Substitutions in an antibody Fv modelled against a Halomonas DUF3037 protein

The target, a DUF3037 domain-containing protein from Halomonas, possibly a single domain of it: MTNHYYNYAIIRFLPYRDRGEFINIGIVIHGNDGSFSTRVVDAGYSRVDDVFPALPESLFAQHLKPLKRELSRIEALASNCNIDAQQQLFKNLAEPSEGVFTYSQSGTLAAKDSKAALNELFCRYVQHA

The starting Fv: VH: QVQLVQSGAEVKKPGASVKVSCKASGYTFTKYFLHWVRQAPGQGLEWMGETDFPDGETTYNEKFKGKATMTRDTSTSTAYMELSSLRSEDTAVYYCTIEDPDGGYLQYWGQGTLVTVSS VL: DIVMTQTPLSLSVTPGQPASISCRSSQSTDNENVYSELEWYLQKPGQSPKLLIYKISDRASGVPDRFSGSGSGTDFTLKISRVEAEDVGVYYCFQIYGTLYTFGQGTKLEIK

Predicted complex (target, then binder):
């Protein structure tokens, strides 16, 4: 049985930067198996309204869309790169263009494969299991 | 090399429904939105809504809520739009279109599907 | 509700002369709390629409450099420095504003 090691970052929604309040909404991973994968909540994620009830109704949805587009672009770039270039992409993660998302400091996880790693991290940090 | 192939033209009577399909090929992005756009005869383009293809969530133009139902089948890379309770003003060409994350939001277009509603 | 107003709605141009199409949005892109983008599309007779310009001023692949886009706020312009016969068709501006996507009414370009 072979474990792989994954670097990960948590994607955070931070609509009021001056307040320091955020919620976790997604995960990015990069593994020593050459994987580069992301997962985010859907636009109807209930914690957005629970934590930020004063937000305009569609604000999260409208910013989530370009984030998903950017994550798709990054995954496609990574699939055409060697592991060293994938590591560089992971390190160079930048805030999405709309500025309401940020990334956590990186952590590491051992798991049997990237699907298991992504599911465990999403359950732990986003779904609060 | 990205191709969107839509189902063929349809002739329907008022009150019927129609389901238009759009099959994507040569598209390699894991996350994307697929849009539907209509064009009535002699008229301009009108955005109808979008489907987040991987998860199936849909955002509709308010004008088409209740009229259009957008779905997809990820195993066949095919999107569907069903129009219900057809009226003569629903006669139009219906396009599907997909974004390019490095380009436009409506980068790749199907050939269009003419739906004609007449008694 | 977002309204995109194009002017003129019809344009007749002598080959080799410049053309300019304006698009005005009822919603300003200066609202920092709302995501927005602006694009231009051309529909040639009998064809599906094709992307010309995205991100206000970036030309799509294969689009000649005689096409340029500019603007900010509520006012955007597509310019063709020298119109050619192949440029005939209907031009649409297209705005992403929040969760809404809206086309202008279209500008028909014809050769004089």
């Amino acid at each position: 049985m072979t474990n792989h090691y994954y670097n990960y970052a948590i994607i955070r929604f931070l609509p009021y930067r001056d307040r320091g309040e955020f919620i976790n909404i997604g995960i990015v991973i990069h593994g020593n198996d050459g994987s580069f994968s992301t997962r985010v909540v859907d636009a109807g994620y209930s914690r957005v309204d629970d934590v930020f009830p004063a937000l305009p109704e569609s604000l999260f949805a409208q910013h989530l869309k370009p984030l998903k587009r950017e994550l798709s672009r990054i995954e496609a770039l990574a699939s055409n790169c060697n592991i060293d270039a994938q590591q560089q992409l992971f390190k160079n993660l930048a805030e999405p263009s709309e500025g309401v998302f940020t990334y956590s400091q990186s952590g590491t996880l051992a798991a049997k494969d990237s699907k298991a790693a992504l599911n465990e991290l999403f359950c732990r940090y986003v779904q609060h299991a | 090399q990205v191709q969107l192939v839509q189902s063929g033209a349809e002739v329907k009577k008022p009150g019927a429904s129609v389901k238009v399909s759009c099959k994507a090929s040569g598209y390699t992005f894991t996350k994307y939105f697929l849009h539907w756009v209509r064009q009535a005869p002699g008229q301009g383009l009108e955005w109808m809504g979008e489907t987040d293809f991987p998860d199936g969530e849909t955002t509709y133009n308010e004008k088409f809520k209740g009229k259009a139902t957008m779905t997809r089948d990820t195993s066949t890379s095919t999107a569907y739009m069903e129009l219900s309770s057809l009226r003569s003003e629903d006669t139009a060409v219906y396009y599907c279109t997909i974004e390019d994350p490095d380009g436009g939001y409506l980068q790749y277009w199907g050939q269009g599907t003419l739906v004609t509603v007449s008694s | 509700d977002i309204v995109m107003t194009q002017t003129p709605l019809s344009l007749s141009v002598t080959p080799g002369q410049p053309a300019s199409i304006s698009c005005r949005s009822s919603q300003s892109t200066d609202n920092e709390n709302v995501y927005s983008e602006l694009e231009w599309y051309l529909q040639k007779p009998g064809q599906s629409p094709k992307l010309l310009i995205y991100k206000i001023s970036d030309r799509a692949s294969g689009v000649p450099d005689r096409f340029s886009g500019s603007g900010s706020g509520t006012d955007f312009t597509l310019k063709i420095s020298r119109v050619e016969a192949e440029d005939v068709g209907v031009y649409y501006c297209f705005q992403i504003y929040g969760t809404l996507y809206t086309f202008g009414q279209g500008t028909k370009l014809e050769i004089k």

The site lay mainly on a helical stretch of the target from A61 to E75, rich in basic residues: K65, K68, R69 and R73. Beside it were T38, in a strand, and a loop from V41 to G44. Antibody residues are marked HC or LC for the heavy or light chain, and are numbered sequentially along each; residues without a prefix belong to the target.

All structures and outcomes here are model predictions, plausible but untested by experiment. Each trial was compared with the parent, meaning the best design up to that point.

1. HC E57F, in CDR-H2, increased predicted affinity. The glutamate had rested against D42, putting like charges close together. Phenylalanine lay against A43 instead, while HC K31 gave up a hydrogen bond to T38. The gain probably came from relieving repulsion and offering the target loop a broad nonpolar face. This design became the parent.

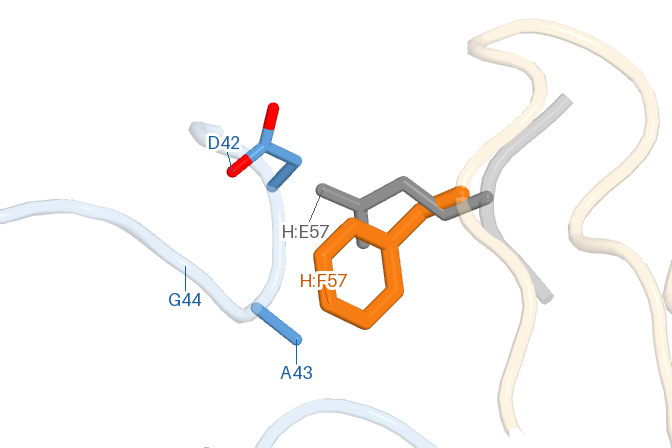
HC E57F beside D42, A43 and G44, with the old side chain in gray, the new one in orange and target residues in blue. Only one of the repeated predictions is pictured each time, with dashes for its possible hydrogen bonds; only those that persist from model to model count as bonds in the text.

2. HC T30F + HC D102T + LC Y101W was strongly disfavored by the calculation. In the parent, HC T30 only grazed E75, HC D102 formed a salt bridge with R73, and LC Y101 lay along K65 and hydrogen-bonded to it. The model could not place the variant reliably. Lost charge pairing, a missing hydroxyl or added bulk could each have contributed.

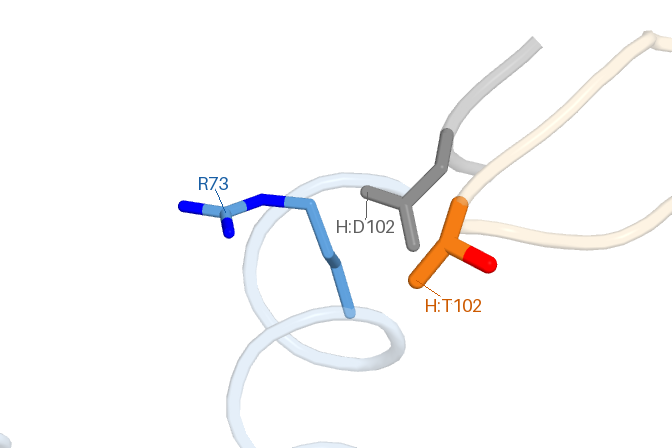
HC D102T, shown with target R73.

3. HC D55T ranked far lower. This CDR-H2 aspartate sat uncomfortably near D42, but it also formed a salt bridge with K68. With threonine, no dependable binding mode emerged. Attraction to the lysine seems to have outweighed any repulsion from the neighboring acid.

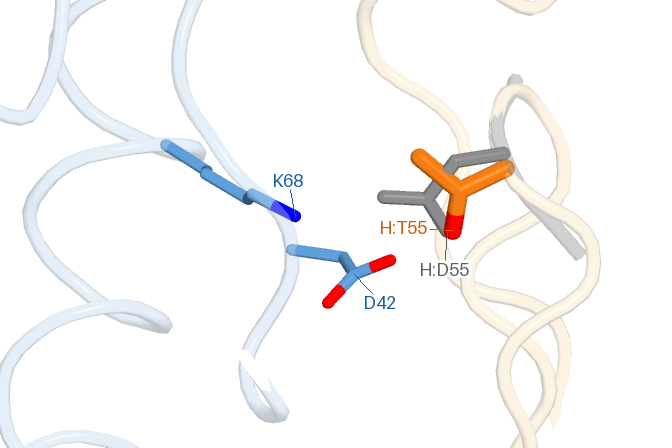
HC D55T near D42 and K68, with the variant laid onto the earlier design's pose.

4. With HC K31R + HC F33D + HC D102Y, predicted affinity decreased sharply. HC K31 had hydrogen-bonded to T38 and S72 and paired with E75, HC F33 had leaned on K65 and K68, and HC D102 had paired with R73. The variant's placement was uncertain, so no single substitution could be blamed. Lysine has a long hydrocarbon stem as well as a charge, and an aspartate may be a poor replacement for a ring that covers it.

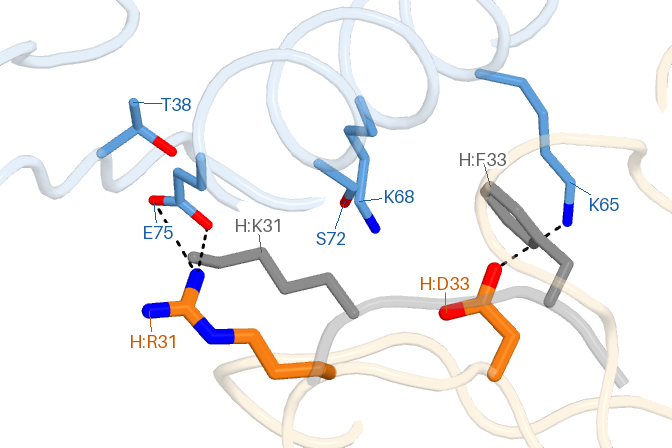
HC K31R + HC F33D among T38, K65, K68, S72 and E75.

5. HC Y105Q, in CDR-H3, was computed to be unfavorable. The tyrosine had lain against R69. Glutamine made a hydrogen bond to K65 instead, and LC T99 lost touch with A61. Aromatic rings pair well with arginine's flat, charged end, and the new hydrogen bond apparently did not repay that loss.

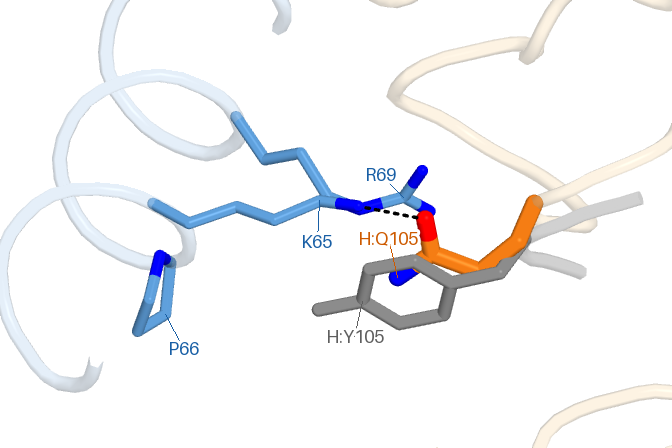
HC Y105Q, shown with K65, P66 and R69.

6. HC D100S was predicted to be deleterious. The aspartate had bonded to R69 through its backbone, whereas serine made no lasting contact. Its neighbors loosened too: HC E99 lost close contact with R69, as did HC P101 and HC D102 with R73. New contacts from HC K31 to T38 and HC E50 to K65 did not compensate. The aspartate side chain may have helped hold CDR-H3 in shape.

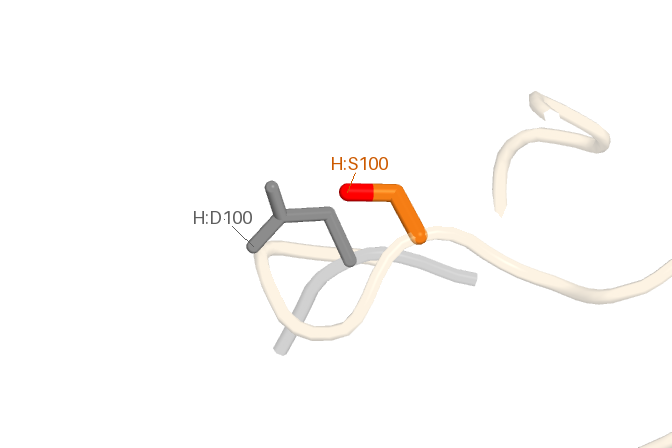
HC D100S, with no target residue close enough to be drawn.

7. HC P101Y, at the next position along, was favored by the calculation. Proline had touched R73. Tyrosine reached K68 and S72 and formed a backbone hydrogen bond to R69, while LC Y35 also came to rest against R69. Some contacts slipped, including HC F33 with K68 and HC K31 with S72. The larger ring probably covered the helix better, and the backbone gained an NH group that proline lacks. The substitution was carried forward.

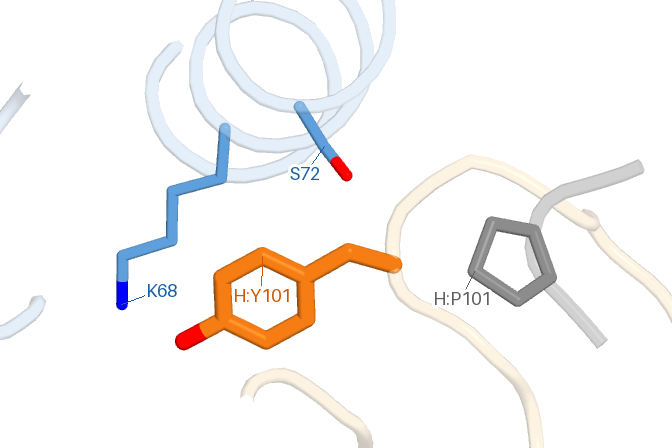
HC P101Y beside K68 and S72, with the old binder laid onto the new pose.

8. LC N33D + LC Y35W + LC L38F, all in CDR-L1, ranked higher. LC 33 only brushed H63 before and after, and LC 38 stayed clear of the target. LC W35 lay against P66 and R69, as the tyrosine had, and HC E99 lost a salt bridge with K65. The contacts did not explain the gain. A wider ring, a more negative charge or a better-supported loop were all possible causes. The three substitutions entered the parent together.

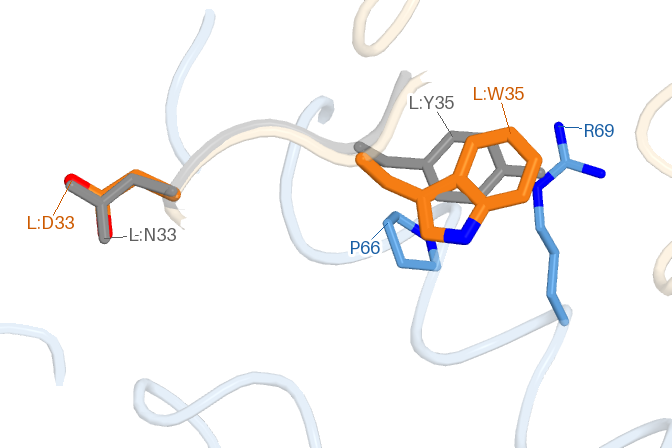
LC Y35W + LC N33D, shown with P66 and R69.

9. HC F57L decreased predicted affinity steeply. In this parent the phenylalanine spanned D42, A43 and G44, but leucine reached only A43. HC K31 also lost its hydrogen bonds to T38, LC T99 left A61, and HC D55 sat close to the like charge of D42. A new contact between HC D102 and S72 was not enough. Hydrophobicity alone seemed insufficient at this position.

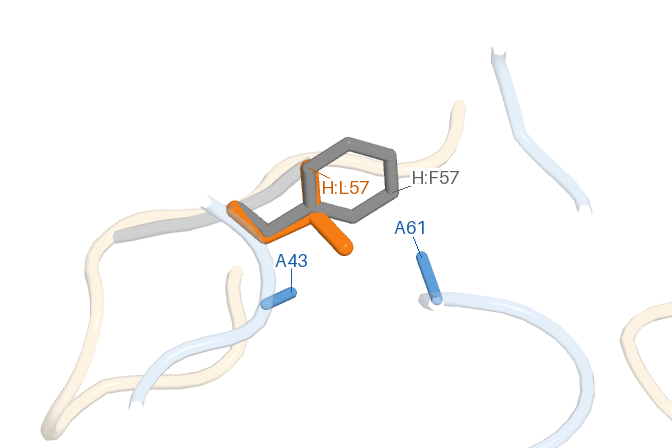
HC F57L with A43 and A61, the old binder laid onto the new pose.

10. HC F57V was computed to be highly unfavorable. Of the loop residues that phenylalanine had covered, valine touched only D42, and the links to T38 and A61 disappeared again. Taken with leucine, this suggested that a broad, flat ring both covered the loop and helped seat more distant parts of the antibody.

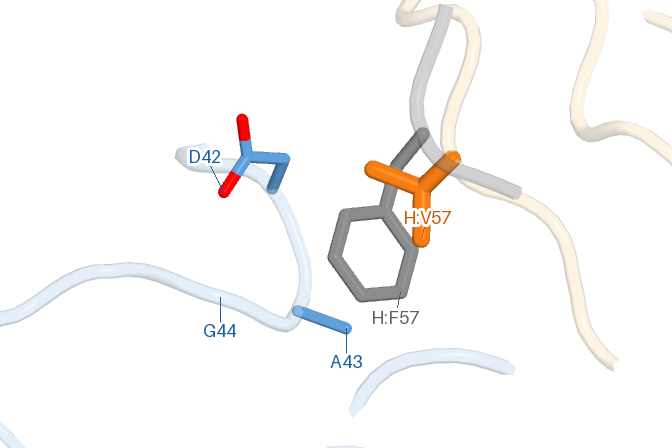
HC F57V next to D42, A43 and G44.

11. HC F33T, in CDR-H1, was predicted to be strongly deleterious. The ring had pressed against K65, whereas threonine merely skimmed R69. HC E99 regained its salt bridge with K65 and HC D100 its backbone bond to R69, but HC K31 lost T38 and HC D102 lost R73. As at HC 105, polar contacts apparently could not make up for a missing aromatic surface.

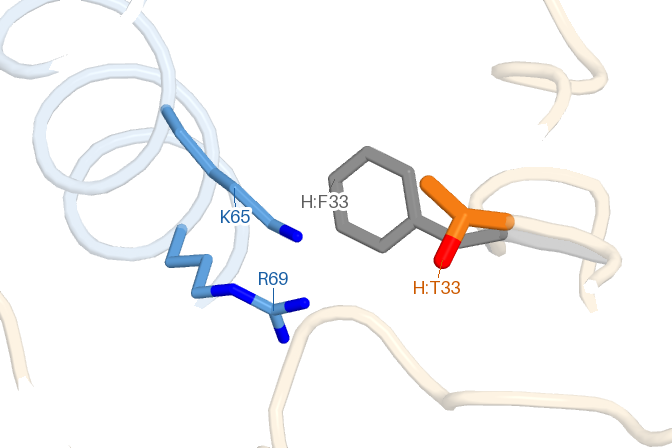
HC F33T, shown with K65 and R69.

12. HC D52W + HC D102N + LC G98Y ranked far below the parent. HC D52 had formed a salt bridge with K68, HC D102 had rested against R73, and LC G98 had lightly touched Q62 and K65. The model found no convincing arrangement for the variant. Removing acids opposite a basic helix was a plausible cause, as was crowding by the new rings, but the effects could not be separated.

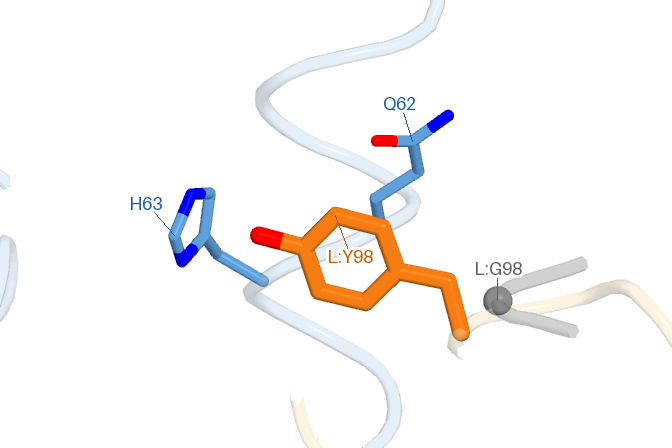
LC G98Y near Q62 and H63.

13. HC D55N was heavily disfavored by the calculation. The aspartate had touched D42 and paired with K68, and without it the complex again could not be modelled with confidence. Asparagine keeps nearly the same size and shape but is neutral. Together with the threonine result, this pointed to the negative charge as what mattered.

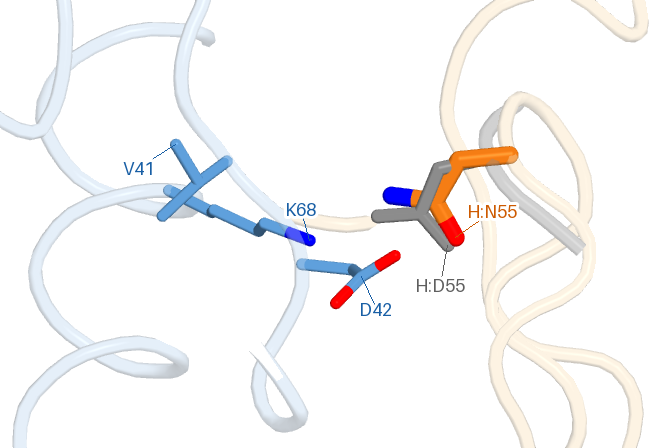
HC D55N, shown with V41, D42 and K68.

14. For HC Y101T + LC T99I + LC Y101V, predicted affinity decreased greatly. HC T101 touched R73 but gave up the tyrosine's contacts with K68, S72 and R69. LC V101 no longer engaged the target, where tyrosine had hydrogen-bonded to K65 and R69. LC I99 kept A61 and added Q62. Losing the tyrosines was the likeliest cause, although this trial isolated neither.

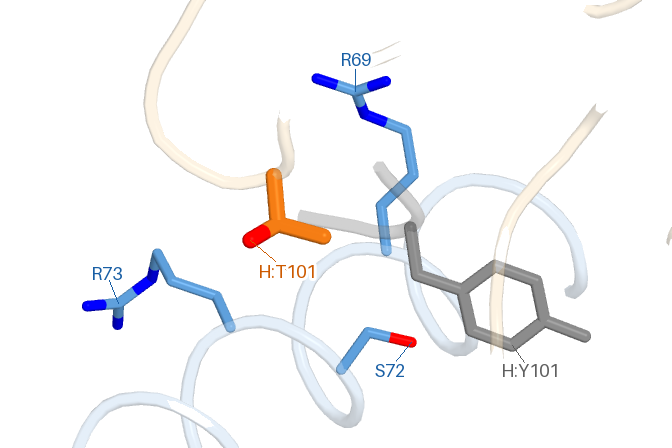
HC Y101T with R69, S72 and R73, the old binder laid onto the new pose.

The best design overall was the one from trial 8, carrying HC E57F + HC P101Y + LC N33D + LC Y35W + LC L38F. It ranked far higher than the starting Fv, and its interface was predicted with confidence.

Its sequence: VH: QVQLVQSGAEVKKPGASVKVSCKASGYTFTKYFLHWVRQAPGQGLEWMGETDFPDGFTTYNEKFKGKATMTRDTSTSTAYMELSSLRSEDTAVYYCTIEDYDGGYLQYWGQGTLVTVSS VL: DIVMTQTPLSLSVTPGQPASISCRSSQSTDNEDVWSEFEWYLQKPGQSPKLLIYKISDRASGVPDRFSGSGSGTDFTLKISRVEAEDVGVYYCFQIYGTLYTFGQGTKLEIK

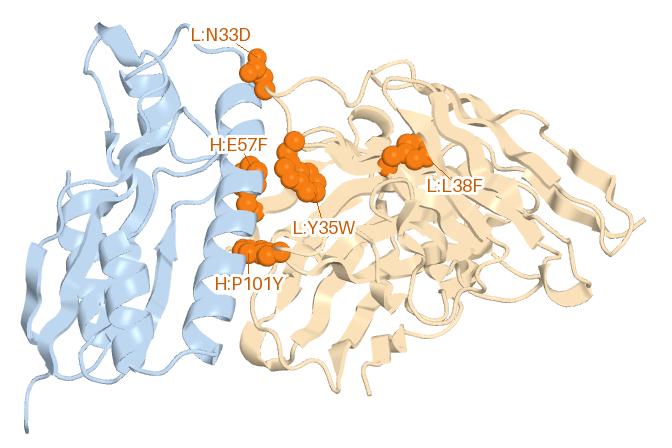
The whole final complex, with the target in pale blue, the binder in pale orange and the side chains that differ from the start as orange spheres.

For this target, the predictions favored a binder that met the basic helix with both acids and aromatic rings. The acids were HC E50 facing K65, HC D52 and HC D55 facing K68, and HC E99 facing R69. Of these, only HC D55 was tested alone, and it appeared to need its charge. Aspartate was also preferred to serine at HC 100, perhaps for loop shape.

Single substitutions supported phenylalanine at HC 57 over the D42 to G44 loop, phenylalanine at HC 33 against K65, tyrosine at HC 101 against K68 and S72, and tyrosine at HC 105. Other contacts were changed only in combination, so their individual worth was less certain: HC K31 with T38 and E75, HC D102 with R73, LC W35 with P66 and R69, and LC Y101 with K65 and R69.

The calculations argued against an acid at HC 57 beside D42, against neutralizing HC 55, and against trading the interface's aromatic rings for smaller aliphatic or polar side chains, even when a new hydrogen bond came with the trade.